Client: A tryptophan lies among leucine and isoleucine side chains at the site I want to bind. The target is a metal-dependent protease of the PAD1/JAB1 superfamily, from Nitrososphaerota.

Target sequence: MNILVLGGNTRELLSSHAAASEPHESCALLFGDEQEDRTVVREVYPARNADESPVSFSISPEELIRGYVKAGEMGLDVVGIFHSHPSSEAAPSGKDRQYMITNPVPWLIYSGIDGSFRAYILDGDIAEIRVC

Starting nanobody: QVQLVETGGGLVQAGGSLRLSCATSGFTIIYIPMGWYRQAPGKERELVASINKHGSTNYADSVKGRFTISRDNAKNTISLEMNSLKPDDTAVYYCNINRLLKDDEPNWGQGTQVTVSS

Here is the predicted structure of the unmutated complex.
Amino acid sequence: MNILVLGGNTRELLSSHAAASEPHESCALLFGDEQEDRTVVREVYPARNADESPVSFSISPEELIRGYVKAGEMGLDVVGIFHSHPSSEAAPSGKDRQYMITNPVPWLIYSGIDGSFRAYILDGDIAEIRVC
Amino acid sequence: QVQLVETGGGLVQAGGSLRLSCATSGFTIIYIPMGWYRQAPGKERELVASINKHGSTNYADSVKGRFTISRDNAKNTISLEMNSLKPDDTAVYYCNINRLLKDDEPNWGQGTQVTVSS
């Protein structure tokens, strides 16, 4: 898998969610489908950052369960995880790496300082993938 | 409330087999990726095996070919069949959902002890 496709108004939804959450990191689950050479995001499920922190995020187990159930009821998978960095670049931190080890889906990161979206996977090591 | 109850651990000789079971309540696992984790004394909890809602599995390199994770959505349970056990497999084994978990999450169960003697 080497491409993450953001369908519809996904970018606008995520950037608005990030802005509304500032100064805290925002987070969301990305619902969609995995295809042969790409992952297609079709819906955004915004989540509450249980850490309430500008430098870390977490999603409660209860909210994760609700998100997975919602995706399944829509006939979609949870295909990615989004979070924002209000004051730093769109690159995974050391803390993000720990989560990526147990969550090997694409990680989409938004930077509040330059407005960029970047995506990463853990394939032996952290690798940036293309966002379309 | 979310509850996870692990059973099936015990003392076994190296080369032996055990089957662990995880009963879940407070939610249905049908759409949820599930995992088995283990924690040896003085070490961090590590993911051992995972299974997604479609039945696709992943395993840690240290257990690949020896352990098999399975799910029974109708019984709301997951299992871990462990064969060719080694002393290095000695740990407390836990089940949980397999996404965005922290070590201090309140929904971890008590786990089930697996002890492999030589």

Consultant: Every structure and binding effect here, however believable, is computed rather than measured. Numbering runs sequentially along each chain, without an antibody scheme. Substitutions are always in the binder, and each variant is compared with the template, the best design so far.

Client: In CDR3, R99 hydrogen-bonds to target Y68 and rests against it and N103. Is R99P a gain-of-binding variant?

Consultant: Yes, it is predicted to gain binding and becomes the template. Proline keeps the Y68 packing. Binder L100 leaves target I81 and W107, while binder L101 reaches target I81 and I59, pairing backbones with I59. Proline's constrained backbone probably reseats the loop.

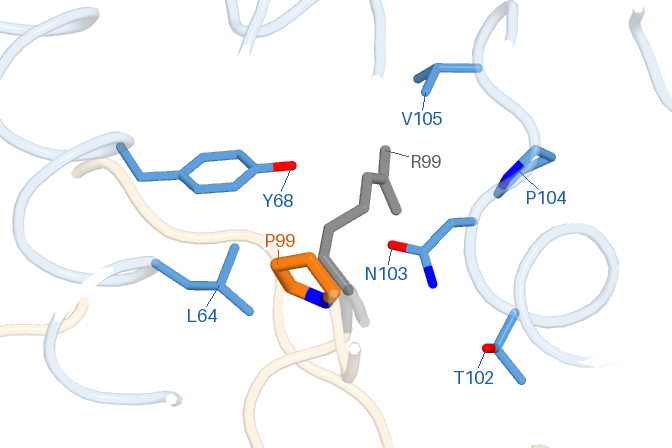
R99P near target Y68 and N103, with the old side chain gray, the new one orange and target residues blue. Only one of the repeated predictions is pictured each time, with dashes for its possible hydrogen bonds; the description keeps to bonds found in a majority of the models.

Client: P33 in CDR1 touches target Y68, and K102 in CDR3 touches target S58. Is P33I with K102E worth synthesizing for tighter binding?

Consultant: No, it is predicted to bind far worse. Isoleucine still meets Y68 and the glutamate's backbone bonds to target Y99, but the pose shifts and binder L101 loses its backbone pairing. Neither substitution can be blamed individually.

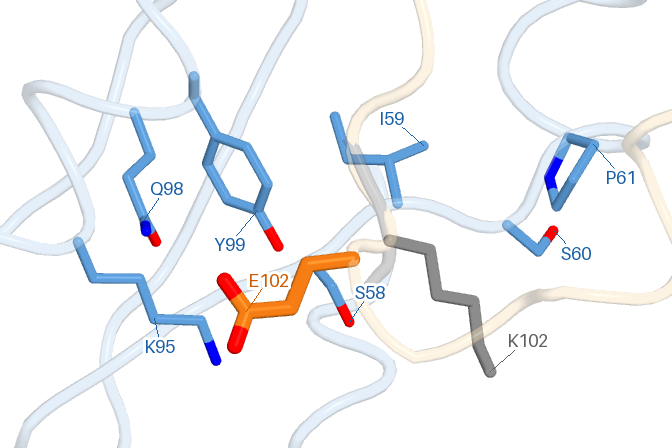
K102E near target S58 and Y99.

Client: Y31 in CDR1 lies against target V69 and G72. Does Y31N outperform the template?

Consultant: No, it underperforms in the predictions. Asparagine only grazes target Y68 and G72, and is probably too small and polar to cover this helix face.

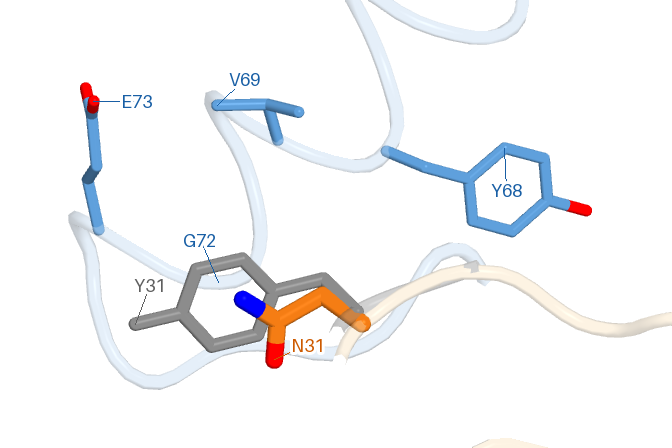
Y31N near target Y68, V69 and G72.

Client: N98 in CDR3 hardly reaches target T102. What happens to binding with N98L?

Consultant: Predicted binding goes up, and this becomes the template. Leucine packs against T102 and bonds to it through the backbone, while binder D103 gains a hydrogen bond to target Y99. A nonpolar side chain plausibly suits the threonine's methyl group.

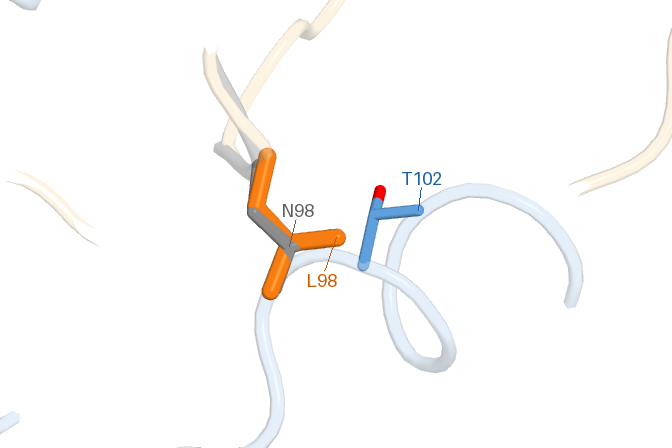
N98L beside target T102.

Client: L101 in CDR3 nestles among target I59, L64, Y99, N103 and W107. What would you expect from L101R?

Consultant: Much weaker predicted binding. Arginine packs only against target F57 and Y99, and binder D103 loses its salt bridge to target K95. This largely nonpolar pocket probably accommodates a charge poorly.

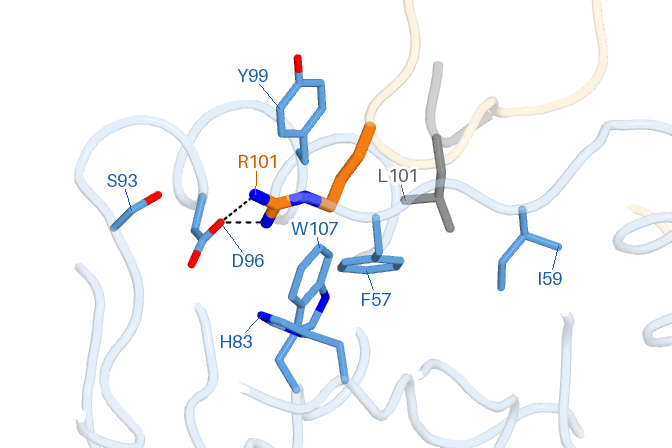
L101R near target F57, I59, Y99 and W107.

Client: N107 in CDR3 just brushes target P61. Briefly, N107V and binding?

Consultant: No appreciable predicted effect, so the template stays. Valine rests on P61, but binder D103 loses a hydrogen bond to target Y99, perhaps offsetting it.

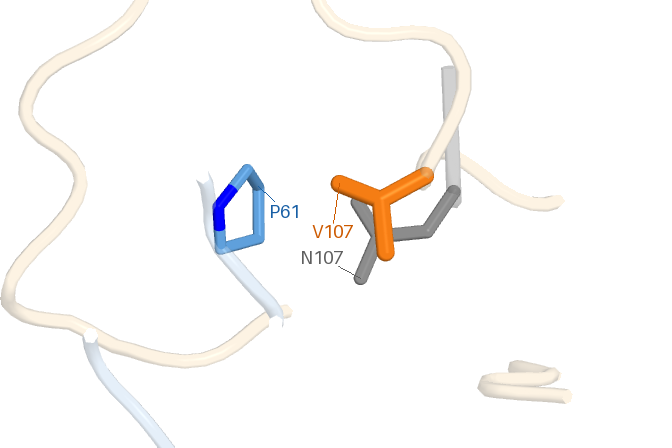
N107V beside target P61.

Client: D103 in CDR3 has that K95 salt bridge and Y99 hydrogen bond. Is D103L with N107F a gain-of-binding variant?

Consultant: No, predicted binding is neutral, and neither is kept. Leucine gives up both bonds, while phenylalanine covers target P61 and I65, and binder K102 pairs with target D51. Gains and losses may cancel.

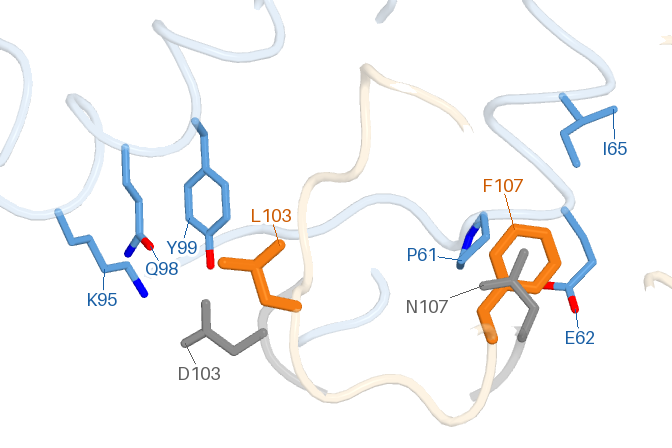
D103L and N107F near target P61, I65, K95 and Y99.

Client: H54 in CDR2 barely reaches target D77, and L100 in CDR3 skims target P61, L64, Y99, T102 and N103. Is H54R with L100I worth making?

Consultant: Likely so: predicted binding improves, and both enter the template. Arginine forms a salt bridge with D77, isoleucine's backbone bonds to T102 and N103, and binder L101 adds target F57. Charge pairing and a better-seated loop could both contribute.

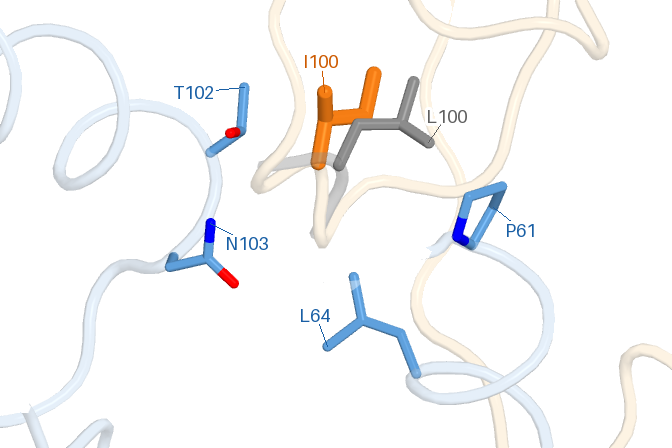
L100I near target L64, T102 and N103.

Client: L101 now contacts target F57, I59, L64, I81, Y99, N103 and W107. Does L101F beat the template?

Consultant: No, it falls far short in the predictions. The ring stays in the pocket but loses I81, N103 and the backbone pairing with I59. Binder L98 and I100 also lose their bonds to target T102, suggesting that the bulk displaces the loop.

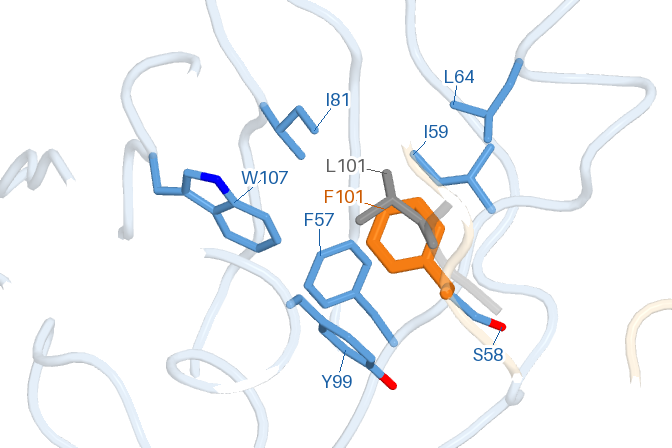
L101F among target F57, I59, L64 and W107.

Client: I32 in CDR1 sits against target I65. What happens with I32Y?

Consultant: Predicted binding drops sharply. No reliable pose emerges, so contacts cannot explain it, though tyrosine may be too large here.

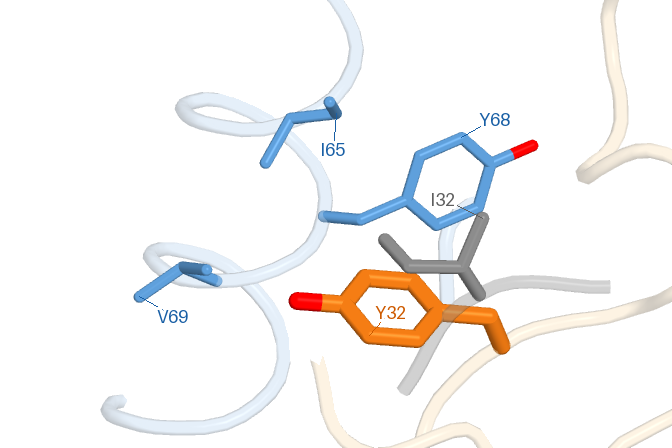
I32Y near target I65, Y68 and V69.

Client: What would you expect from P33R alone, replacing the proline against target Y68?

Consultant: A large predicted weakening. Arginine still touches Y68, but binder Y31 loses target V69 and binder L98 loses its bond to target T102. Proline's compact ring may help position the surrounding loops.

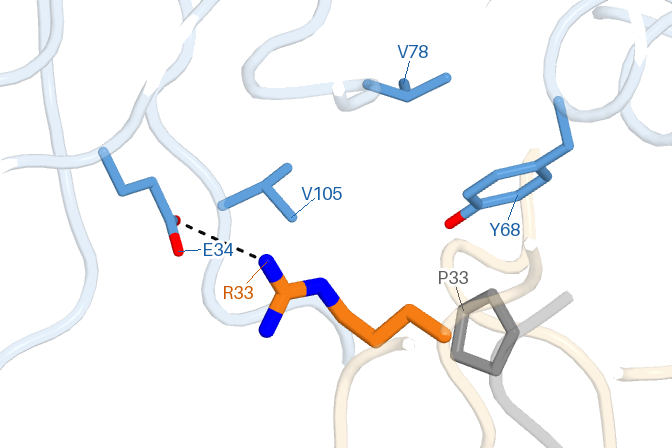
P33R near target Y68 and V78.

Client: I100 bonds through its backbone to target T102 and N103. Briefly, I100V and binding?

Consultant: Severely impaired, as modelled. Valine loses both bonds, and binder L98 lets go of T102. The contacts leave it unclear why one carbon matters so much.

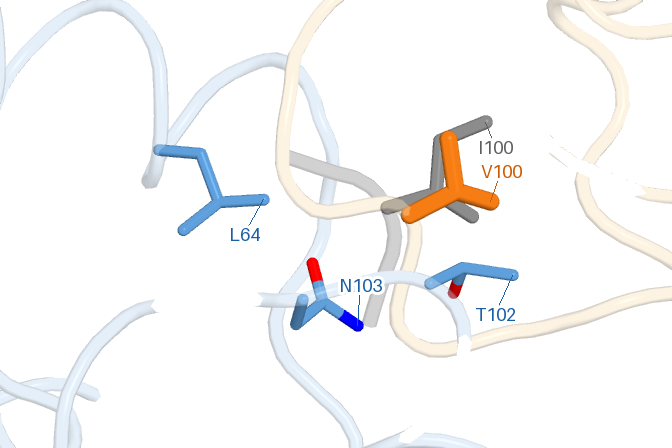
I100V near target L64, T102 and N103.

Client: With I32 on target I65 and K102 on target S58, is I32Y plus K102Q a gain-of-binding variant?

Consultant: No, it loses heavily in the predictions, with no trustworthy pose. I32Y does that alone, so this says little about glutamine.

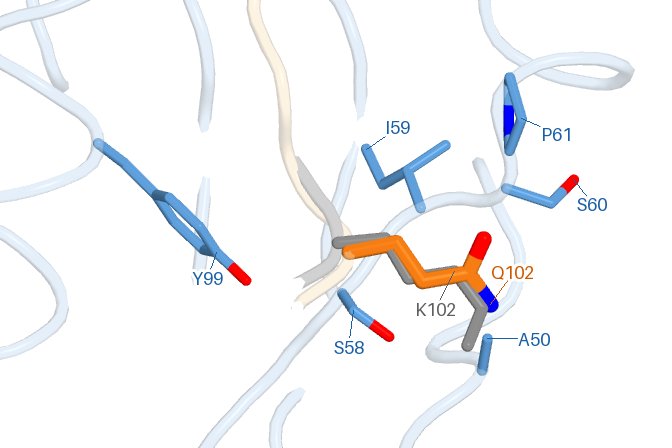
K102Q near target S58 and Y99.

Client: P99 rests on target Y68, and I100 bonds to target T102 and N103. Is reverting both, P99R with I100L, worth synthesizing?

Consultant: No, predicted binding is far worse. Arginine's backbone bonds to N103 and leucine packs there, but binder L98 loses T102 and binder L101 loses target F57. The loop's fit appears to depend on one or both replaced residues.

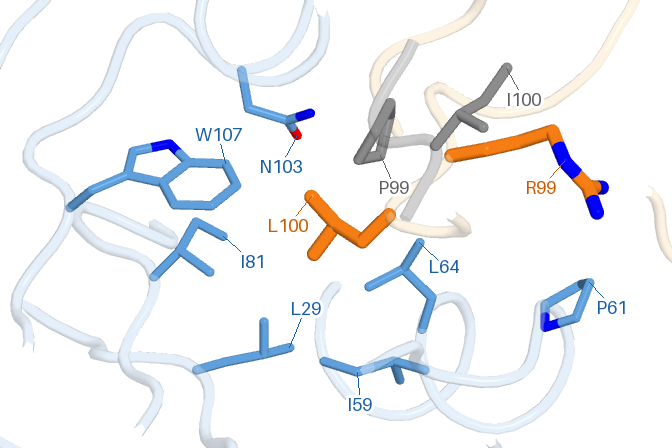
P99R and I100L near target L64, N103 and W107.

Client: Y31 covers target V69 and G72, and L98 holds target T102. Does Y31H with L98F outperform the template?

Consultant: No, it is predicted to underperform by a wide margin. Histidine keeps tyrosine's contacts, whereas phenylalanine moves from T102 to target N103 and P104. That casts suspicion on L98F without isolating it.

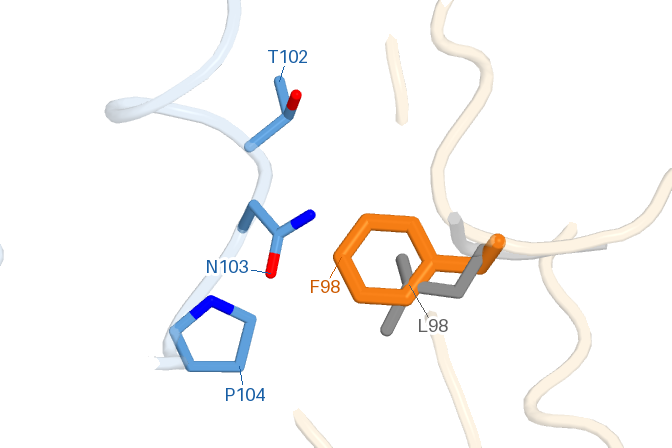
L98F near target T102, N103 and P104.

Client: What happens with L98I at that same T102 contact?

Consultant: Predicted binding goes down. Isoleucine only grazes T102, without the backbone bond, and binder L101 loses target F57. Branching next to the backbone probably fits less well than leucine's shape.

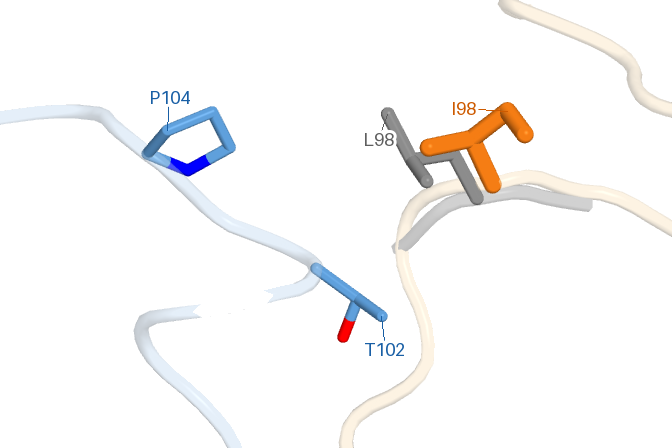
L98I near target T102 and P104.

Client: What would you expect from L101Y, replacing the leucine in the pocket by target I59 and W107?

Consultant: Weaker predicted binding. Tyrosine packs only on target P61 and L64 and loses the I59 backbone pairing, probably being too bulky to seat properly. The contacts do not explain why it suffers less than phenylalanine.

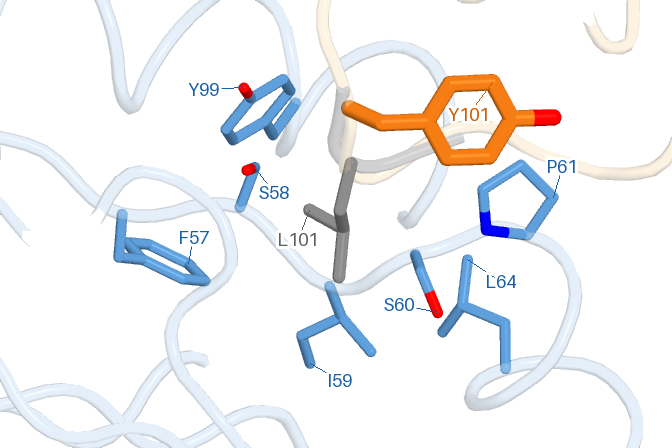
L101Y near target I59, P61 and L64.

Client: R54 pairs with target D77, and L98 packs on target T102. Briefly, R54Y with L98H and binding?

Consultant: Greatly impaired in the predictions. Tyrosine trades the salt bridge for a hydrogen bond and packing at D77. Histidine bonds to T102's backbone without packing there, and binder I100 loses both backbone bonds. Either substitution could be responsible.

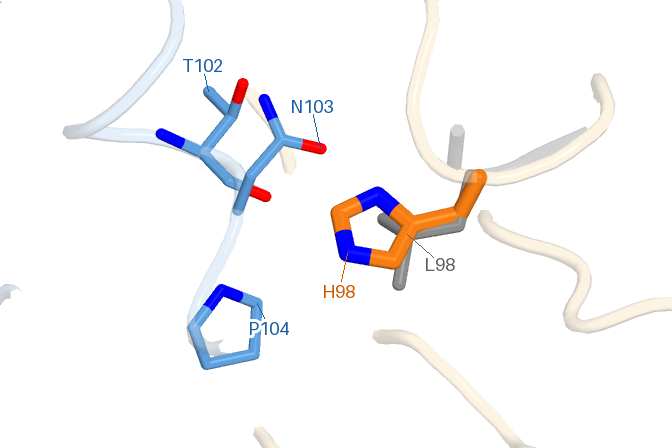
L98H near target T102, N103 and P104.

Client: Which design comes out best overall?

Consultant: The one carrying H54R, N98L, R99P and L100I. It is predicted to bind far better than the starting nanobody, with a confidently modelled interface.

Final sequence: QVQLVETGGGLVQAGGSLRLSCATSGFTIIYIPMGWYRQAPGKERELVASINKRGSTNYADSVKGRFTISRDNAKNTISLEMNSLKPDDTAVYYCNILPILKDDEPNWGQGTQVTVSS

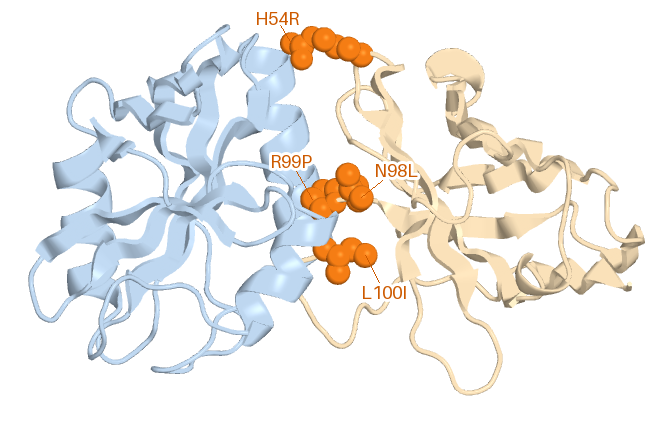
The final complex, with the target pale blue, the binder pale orange and side chains that differ from the start as orange spheres.

Client: What does this target want from a binder?

Consultant: The predictions favor a precisely shaped CDR3. Leucine at 101 fills the pocket lined by target F57, I59, L64, I81, Y99 and W107, and pairs backbones with I59. Before it, leucine at 98, proline at 99 and isoleucine at 100 hold the loop against target Y68, T102 and N103.

In CDR1, they favor tyrosine at 31, isoleucine at 32 and proline at 33 along the target helix from I65 to G72. In CDR2, K53 and R54 offer positive charge to target D77, although arginine's contribution is never isolated. Binder position 107 looks tolerant, and 103 may be too.

They disfavor charge or aromatic rings at binder position 101, a small polar residue at 31, tyrosine at 32 and arginine at 33. Even the conservative L98I and I100V lower predicted binding, so shape matters along with hydrophobicity.